# Designing a nanobody against a DhaL domain-containing protein

The target is a DhaL domain-containing protein from a Chloroflexota bacterium, and the binder is a nanobody.

Target sequence: MDASMTERSPFKELDGNDLKRIFGAGTVWLERNAPFINSLNVFPVPDGDTGTNMLLTMQTAMRQANANHSPNAGEISAAISHGALLGARGNSGVILSQILRGMARGMDKREKIDATLFAEAGQARKN
Starting nanobody: QVQLVESGGGVVQPGRSLRLSCAASGSSGRPILVGWYRQAPGKQRELVASIMVDDGSTNYADSVKGRFTISRDNSKNTMYLQMNSLKPEDTAVYYCYAKYARRVGGDILEAYDYWGQGTQVTVSS

Computed backbone of the complex, before any changes:
Amino acid sequence: MDASMTERSPFKELDGNDLKRIFGAGTVWLERNAPFINSLNVFPVPDGDTGTNMLLTMQTAMRQANANHSPNAGEISAAISHGALLGARGNSGVILSQILRGMARGMDKREKIDATLFAEAGQARKN
Amino acid sequence: QVQLVESGGGVVQPGRSLRLSCAASGSSGRPILVGWYRQAPGKQRELVASIMVDDGSTNYADSVKGRFTISRDNSKNTMYLQMNSLKPEDTAVYYCYAKYARRVGGDILEAYDYWGQGTQVTVSS
């Protein structure tokens, strides 16, 4: 009997080290683009340092994540969310930390996650 | 304004235990995250442990995992750090920390950081 006719596509499951790479790359992107983001005078508060505050928030998140050597995706996502909140600066930093906190709750200390669970975790913190 | 007051520090021999307490007072409601930092002489301040107030999610430095436990008593607005199997490298000033977020209008949030005065923990033979 073919039990695999409904098998999902061959997505690579993400562990804690994969999450570090993904959010690390996002932090590098933010570092390069923080001046541009700062120049935007839009939502939620046009304080001129939105990109800088988001960068500082993510740098603290990544510092906590990289200090945690567990390969467990849920544990690393928790480290990211704690770090983001610890380092949150300004309104944009607090909002970003709450988004990351919602993602961590969606992962619930799992050892590995797939791309679908990662997307669902991102949706768990809605405002 | 929130005030954080630590207690429970002291001088102990290696292998022993200490329990640190941090009591919060003031008018600000409850924090969203609380934690403990430490700073040893000549070193940068480092996070030891933190706990999310609403769901109890914890985060620990690798150097203290399995030895230290952070906890909170919601009814007393008090946070604790149980420190077991203490080592000389745990010698530091330990600081209580709390992060508050308060809505100040519409969807705008403001973050407020509060620190305790620090309590000395010395682990020596």

Everything reported here about structure and binding was calculated, not measured in a lab. Residues are numbered sequentially along each chain.

1. The first mutant combined Leu33Ala in CDR1 with Met52Asn in CDR2. In the starting nanobody, Leu33 packed on the target's His82, Leu85 and Leu86, while Met52 packed on His82, Leu85 and Arg101. The Leu33Ala + Met52Asn change was predicted to hurt binding, so neither swap was kept. Ala33 and Asn52 each kept only Leu85, and Asp54 of the binder lost its salt bridges with Arg101 and Arg105. Smaller or more polar side chains probably covered this greasy patch less well.

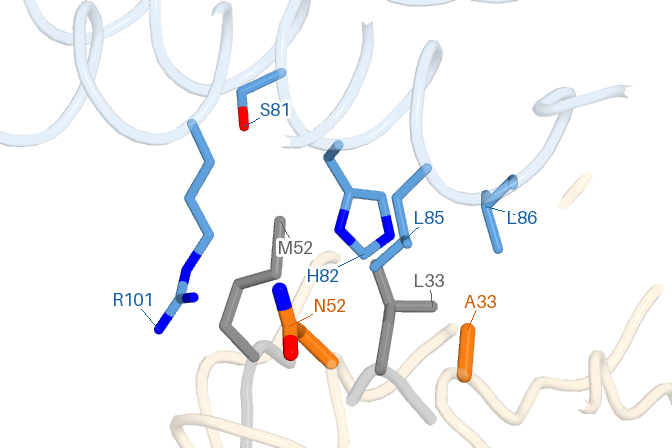
Close-up of Leu33Ala and Met52Asn, with the old side chains in gray, the new ones in orange and target residues Ser81, His82, Leu85, Leu86 and Arg101 in blue. Only one of the repeated predictions is pictured each time, with dashes for its possible hydrogen bonds; the text follows the consensus of the predictions, so the two can differ.

2. Next came three CDR2 swaps, Ser50Glu + Asp54Glu + Asp55Ser. Ser50 hydrogen-bonded to the target's His82, Asp54 formed salt bridges with Arg101 and Arg105, and Asp55 only grazed Arg105. The triple substitution was predicted to reduce affinity for the target by a wide margin, and the working design was unchanged. The model could not place this variant reliably, so its new contacts are unknown. One possible factor is the bulk and charge of Glu50 beside Leu86.

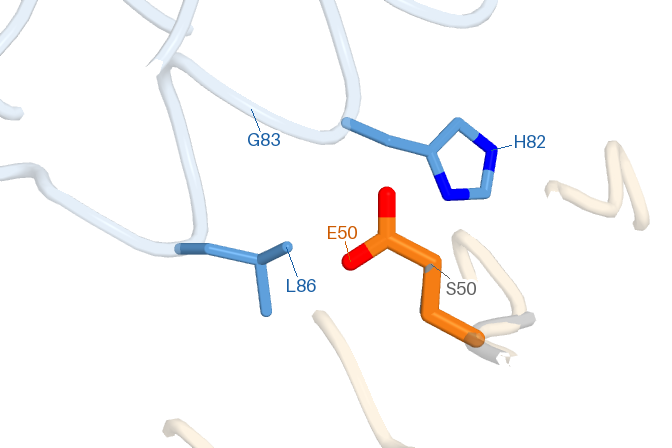
Close-up of Ser50Glu, laid onto the earlier design's pose, near target residues His82, Gly83 and Leu86.

3. This mutant paired Ser57Tyr in CDR2 with Asp113Asn in CDR3. Ser57 made two hydrogen bonds to the target's His82, one through its backbone and one through its side chain. Asp113 had no steady contact with the target. The predicted affinity conferred by Ser57Tyr + Asp113Asn trailed far behind that of the working design, which carried on without them. No dependable pose emerged. Tyrosine is much larger than serine and may not have fitted, though the pair was never split.

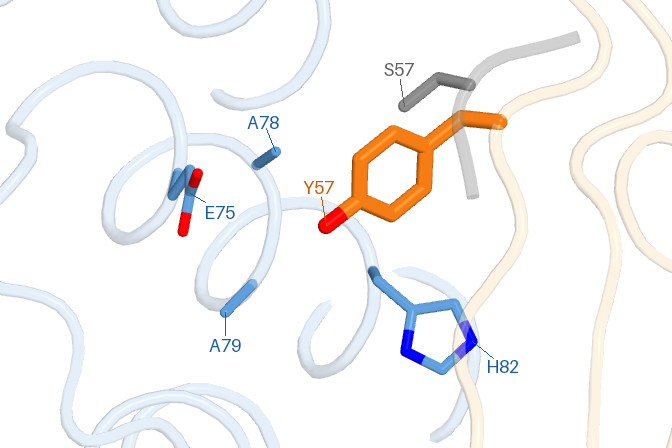
Close-up of Ser57Tyr near target residues Glu75, Ala78, Ala79 and His82.

4. Three loops changed at once in Ile32Tyr + Thr58Glu + Leu109Asn. Ile32, in CDR1, packed on the target's Leu85. Thr58, in CDR2, lightly touched His82 and Lys109. Leu109, in CDR3, packed on Val94 and gave a backbone hydrogen bond to Asn91. The interface of this mutant was likely much worse than that of the working design, and all three swaps were dropped. With no trustworthy pose, the cause stays open, but polar Asn109 would be a poor match for Val94.

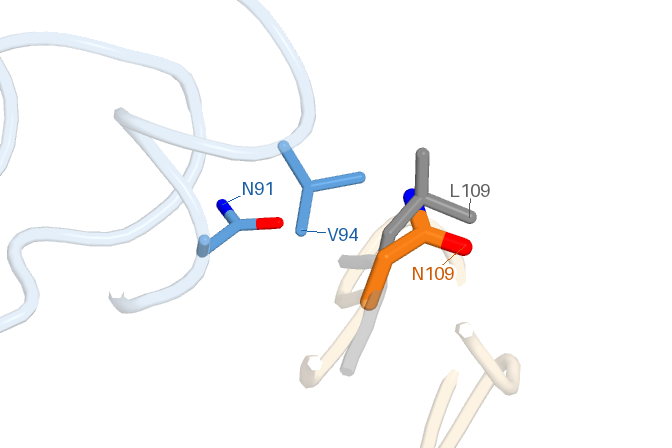
Close-up of Leu109Asn near target residues Asn91 and Val94.

5. Position 33 came up again in Leu33Gln + Asp54Thr. Leu33 still packed on the target's His82, Leu85 and Leu86, and Asp54 still paired with Arg101 and Arg105. When binding to the target was assessed, this variant was predicted to bind far less strongly than the working design, which kept both original residues. Its pose was too uncertain to read contacts from. The likely costs are a polar group against leucines and the loss of a negative charge facing two arginines.

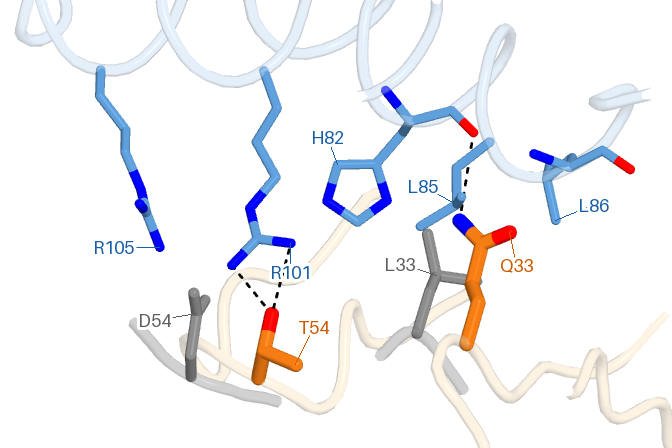
Close-up of Leu33Gln and Asp54Thr near target residues His82, Leu85, Leu86, Arg101 and Arg105.

6. The next mutant joined Leu33Lys to two CDR3 swaps, Ile108Pro and Leu109Tyr. Leu33 had the contacts already described, Ile108 packed on the target's Val45 and Asn91, and Leu109 packed on Val94 while its backbone bonded to Asn91. Our model estimated that the combination greatly diminished binding, and none of it was carried forward. Again the variant had no reliable placement. A charged lysine facing Leu85 and Leu86 is one plausible problem, but the three swaps cannot be told apart.

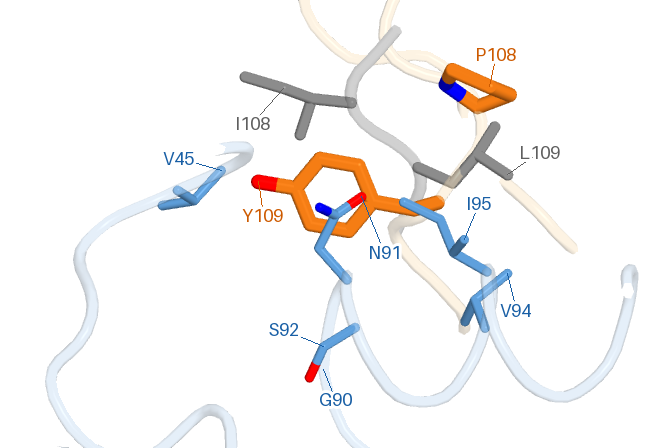
Close-up of Ile108Pro and Leu109Tyr, laid onto the earlier design's pose, near target residues Val45, Gly90, Asn91, Ser92, Val94 and Ile95.

7. Leu33Ile was tried alone. The leucine packed on the target's His82, Leu85 and Leu86. This change was predicted to help binding, and Ile33 became part of the working design. The isoleucine packed on the same three residues. Nearby, Met52 gained contact with Ser81, while Lys99 lost a hydrogen bond to the backbone of Leu85. These contacts do not clearly explain the gain; they show only that a similar greasy side chain fits here.

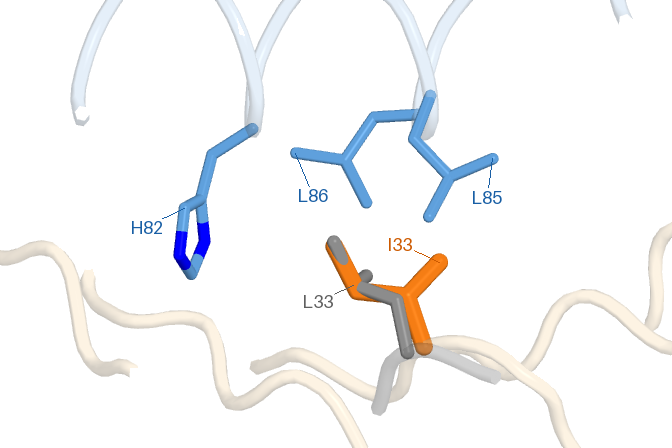
Close-up of Leu33Ile near target residues His82, Leu85 and Leu86.

8. Tyr97Asp changed a CDR3 residue whose side chain packed on the target's Leu86 and hydrogen-bonded to that residue's backbone. The substitution was predicted to be about neutral with respect to affinity for the target, and Tyr97 stayed. Asp97 merely brushed Leu86. Losing both contacts at so little predicted cost is surprising, and the contacts do not explain it.

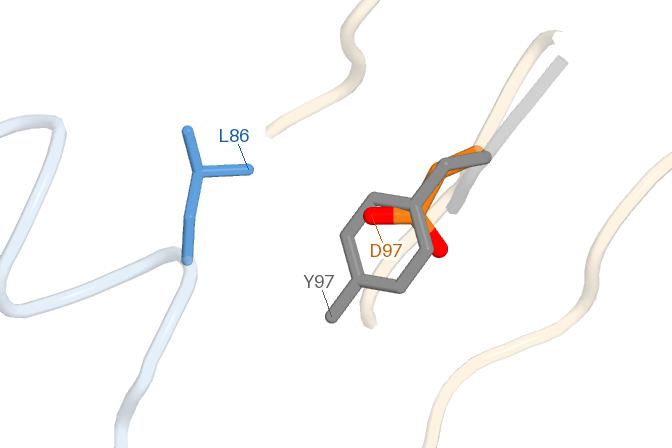
Close-up of Tyr97Asp near target residue Leu86.

9. Asp55Ser, in CDR2, was now tested by itself. In the working design, Asp55 formed salt bridges with the target's Arg101 and Arg105. The predicted affinity conferred by Asp55Ser roughly equalled that of the working design, which kept the aspartate. Ser55 made no steady contact, and neighboring Asp54 lost its bridge to Arg105. Charged groups must shed water to pair, so these bridges may have contributed little overall.

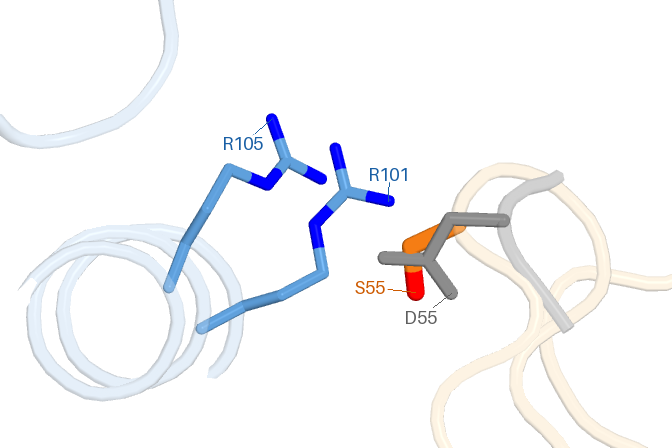
Close-up of Asp55Ser near target residues Arg101 and Arg105.

10. Ser57Thr was a small swap in CDR2. Ser57 bonded to the target's His82 through both its backbone and its side chain. The interface with Thr57 was likely worse than that of the working design, so serine remained. The backbone bond survived but the side-chain bond did not. Lys65 also lost its salt bridge with Glu75, while Ser50 gained packing on Leu86. The lost polar contacts probably outweighed that gain.

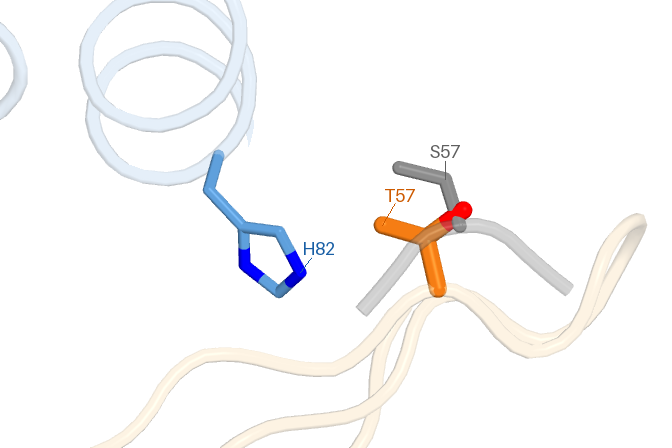
Close-up of Ser57Thr near target residue His82.

11. Three more CDR2 swaps arrived together as Ser50Val + Ile51Leu + Asp54Ser. Ser50 hydrogen-bonded to the target's His82, Ile51 just touched the same histidine, and Asp54 held Arg101 and Arg105. Assessed for binding to the target, the variant was predicted to bind much less strongly than the working design, which was left alone. No confident structure was available. Valine cannot replace serine's side-chain hydrogen bond, and Ser54 carries no charge for the arginines; either could have contributed.

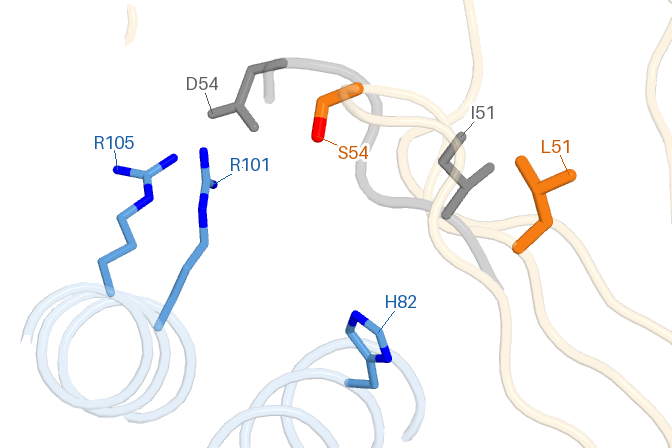
Close-up of Ile51Leu and Asp54Ser near target residues His82, Arg101 and Arg105.

12. Ile108Gly removed a CDR3 side chain that packed on the target's Val45. Our model estimated that this left binding essentially unchanged, and Ile108 stayed in place. Gly108 only skimmed Val45 and Asn91. The isoleucine's greasy contact was evidently not worth much in the prediction, perhaps because it was small to begin with.

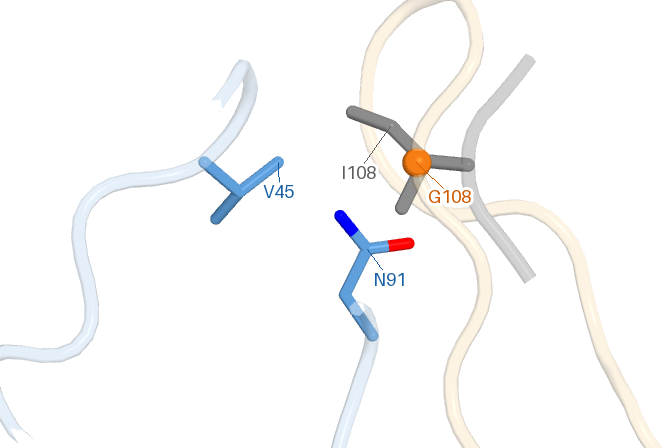
Close-up of Ile108Gly near target residues Val45 and Asn91.

13. This mutant combined Asp55Trp in CDR2 with Leu109Val in CDR3. Asp55 formed salt bridges with the target's Arg101 and Arg105; Leu109 packed on Val94 and its backbone bonded to Asn91. The Asp55Trp + Leu109Val change was predicted to help binding, and both swaps joined the working design. Trp55 packed on Arg101, Ala104, Arg105 and Asp108, while Val109 lightly touched Asn91. Asp54 lost both salt bridges, and Ile108 moved from Val45 to Val94. The tryptophan's broad surface is the likelier source of the gain, though the pair was not separated.

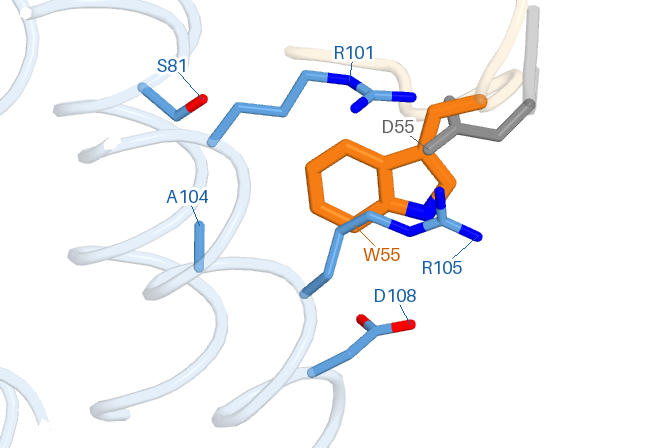
Close-up of Asp55Trp near target residues Ser81, Arg101, Ala104, Arg105 and Asp108.

14. Asp54Tyr + Thr58Val + Ala111Val followed. By now Asp54 only grazed the target's Arg101, Thr58 grazed His82, and Ala111, in CDR3, grazed Val94. This substitution was predicted to reduce affinity for the target sharply, and the working design did not change. Tyr54 found no steady partner, Val58 still just touched His82, and Val111 brushed Ala88, Gly90 and Val94. Trp55 lost its packing on Ala104 and Asp108, and Lys99 lost Leu85. The added bulk may have disturbed these neighbors.

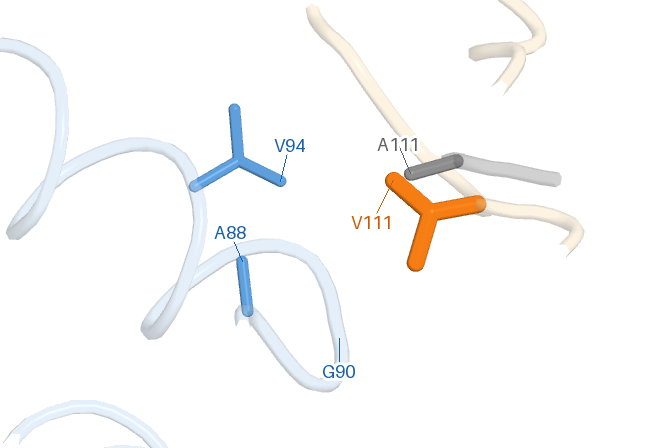
Close-up of Ala111Val near target residues Ala88, Gly90 and Val94.

15. Ser50Pro + Asn59His altered two more CDR2 positions. Ser50 hydrogen-bonded to the target's His82 and packed on Leu86, and Asn59 packed on His82. The predicted affinity conferred by this pair trailed the working design's by a large margin, so both original residues stayed. The pose was unreliable. Proline has no side-chain group to replace serine's hydrogen bond, which may be part of the reason.

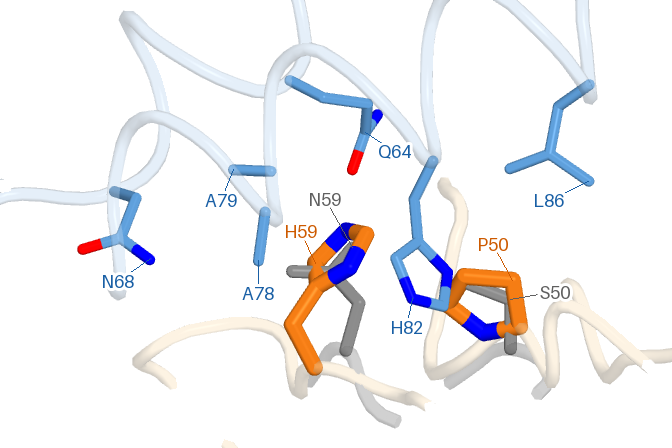
Close-up of Ser50Pro and Asn59His, laid onto the earlier design's pose, near target residues Gln64, Asn68, Ala78, Ala79, His82 and Leu86.

16. Trp55Lys tested the CDR2 tryptophan alone. Trp55 packed on the target's Arg101, Ala104, Arg105 and Asp108. The interface with Lys55 was likely far worse than that of the working design, which held on to Trp55. The lysine sat close to Arg105, although Asp54 recovered a salt bridge with Arg101. Repulsion between like charges, along with the lost aromatic packing, is a sensible explanation.

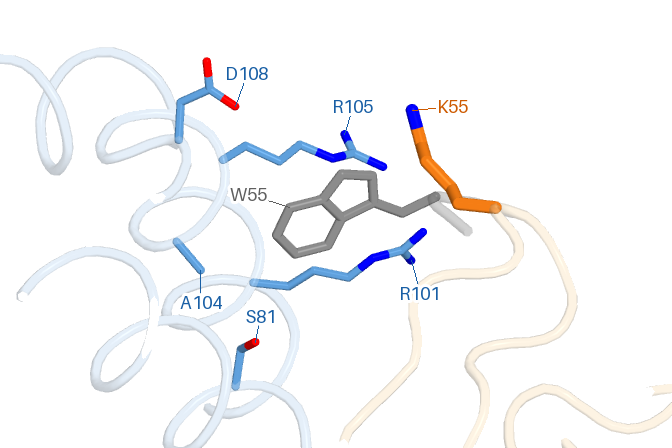
Close-up of Trp55Lys near target residues Ser81, Arg101, Ala104, Arg105 and Asp108.

17. Met52His + Ser57Leu + Asn59Tyr changed three CDR2 residues that all met the target's His82. Met52 also packed on Ser81, Leu85 and Arg101; Ser57 hydrogen-bonded to His82 through backbone and side chain; Asn59 packed on it. Assessed for target binding, the variant was predicted to bind far less strongly than the working design, and all three swaps were discarded. Its pose could not be trusted. Leu57 cannot make serine's side-chain hydrogen bond, but the share of each swap is unknown.

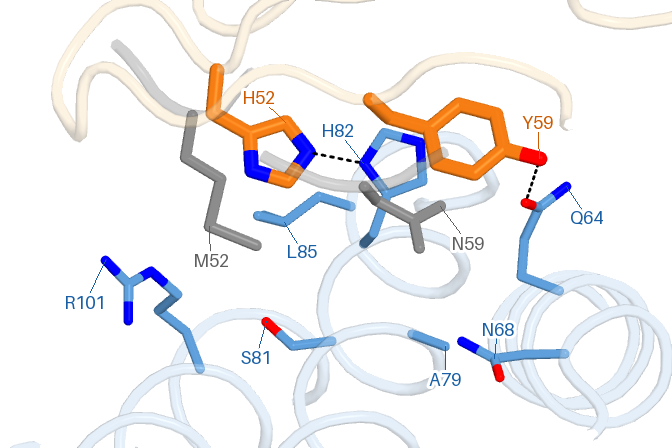
Close-up of Met52His and Asn59Tyr near target residues Gln64, Asn68, Ala79, Ser81, His82, Leu85 and Arg101.

18. The last mutant was Met52Ile + Ser57Arg + Ile108Ala. Met52 and Ser57 had the contacts just described, while Ile108 packed on the target's Val94 and its backbone bonded to Asn91. Our model estimated that the trio boosted binding, and all three swaps were adopted. Ile52 kept every contact of Met52. Arg57 formed salt bridges with Glu75 and Asp108, packed on Ala78 and kept its backbone bond to His82. Ala108 barely met Asn91. Opposite charges probably favored Arg57, though no variant isolated it.

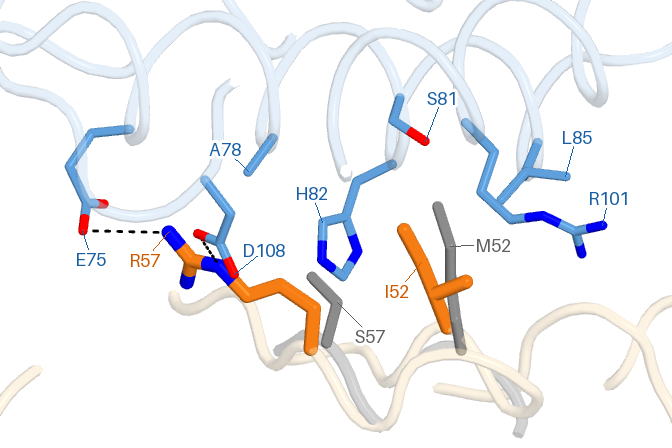
Close-up of Met52Ile and Ser57Arg near target residues Glu75, Ala78, Ser81, His82, Leu85, Arg101 and Asp108.

That mutant is the overall best, predicted to bind far more strongly than the starting nanobody. It carries Leu33Ile, Met52Ile, Asp55Trp, Ser57Arg, Ile108Ala and Leu109Val.

Final nanobody: QVQLVESGGGVVQPGRSLRLSCAASGSSGRPIIVGWYRQAPGKQRELVASIIVDWGRTNYADSVKGRFTISRDNSKNTMYLQMNSLKPEDTAVYYCYAKYARRVGGDAVEAYDYWGQGTQVTVSS

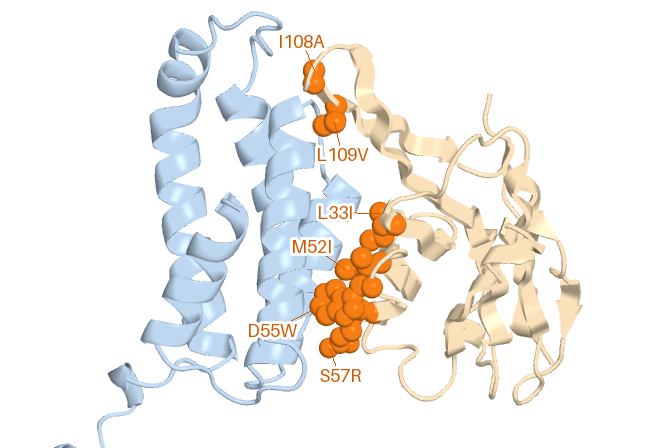
The whole final complex, with the target in pale blue, the binder in pale orange and the side chains that differ from the start as orange spheres.

What does this target want from a binder? The predictions favor greasy side chains at binder positions 33 and 52, facing the target's His82, Leu85 and Leu86. Isoleucine suited both, whereas alanine, glutamine and lysine at 33, and asparagine and histidine at 52, appeared only in losing combinations. Position 55 favors a broad aromatic: tryptophan came in with a gain, serine matched aspartate, and lysine beside Arg105 was clearly poor.

Position 57 seems to suit arginine, which can reach Glu75 and Asp108. Threonine alone was worse than serine there, and tyrosine and leucine sat in failed groups. Small, polar Ser50 and Asn59 are best left alone, since every mutant that changed them fell well short, always alongside other swaps. The same caution covers Asp54, although its salt bridges came and went without tracking the outcome.

In CDR3, position 108 tolerates a very small side chain, and valine at 109 is compatible with a strong design. Proline at 108, and asparagine or tyrosine at 109, are doubtful but were never tested alone. Tyr97 touches Leu86, yet its loss looked nearly free. Overall, the predictions favor greasy contact with the leucines, an aromatic near the arginines and a positive charge near Glu75 and Asp108, while avoiding positive charge next to Arg105.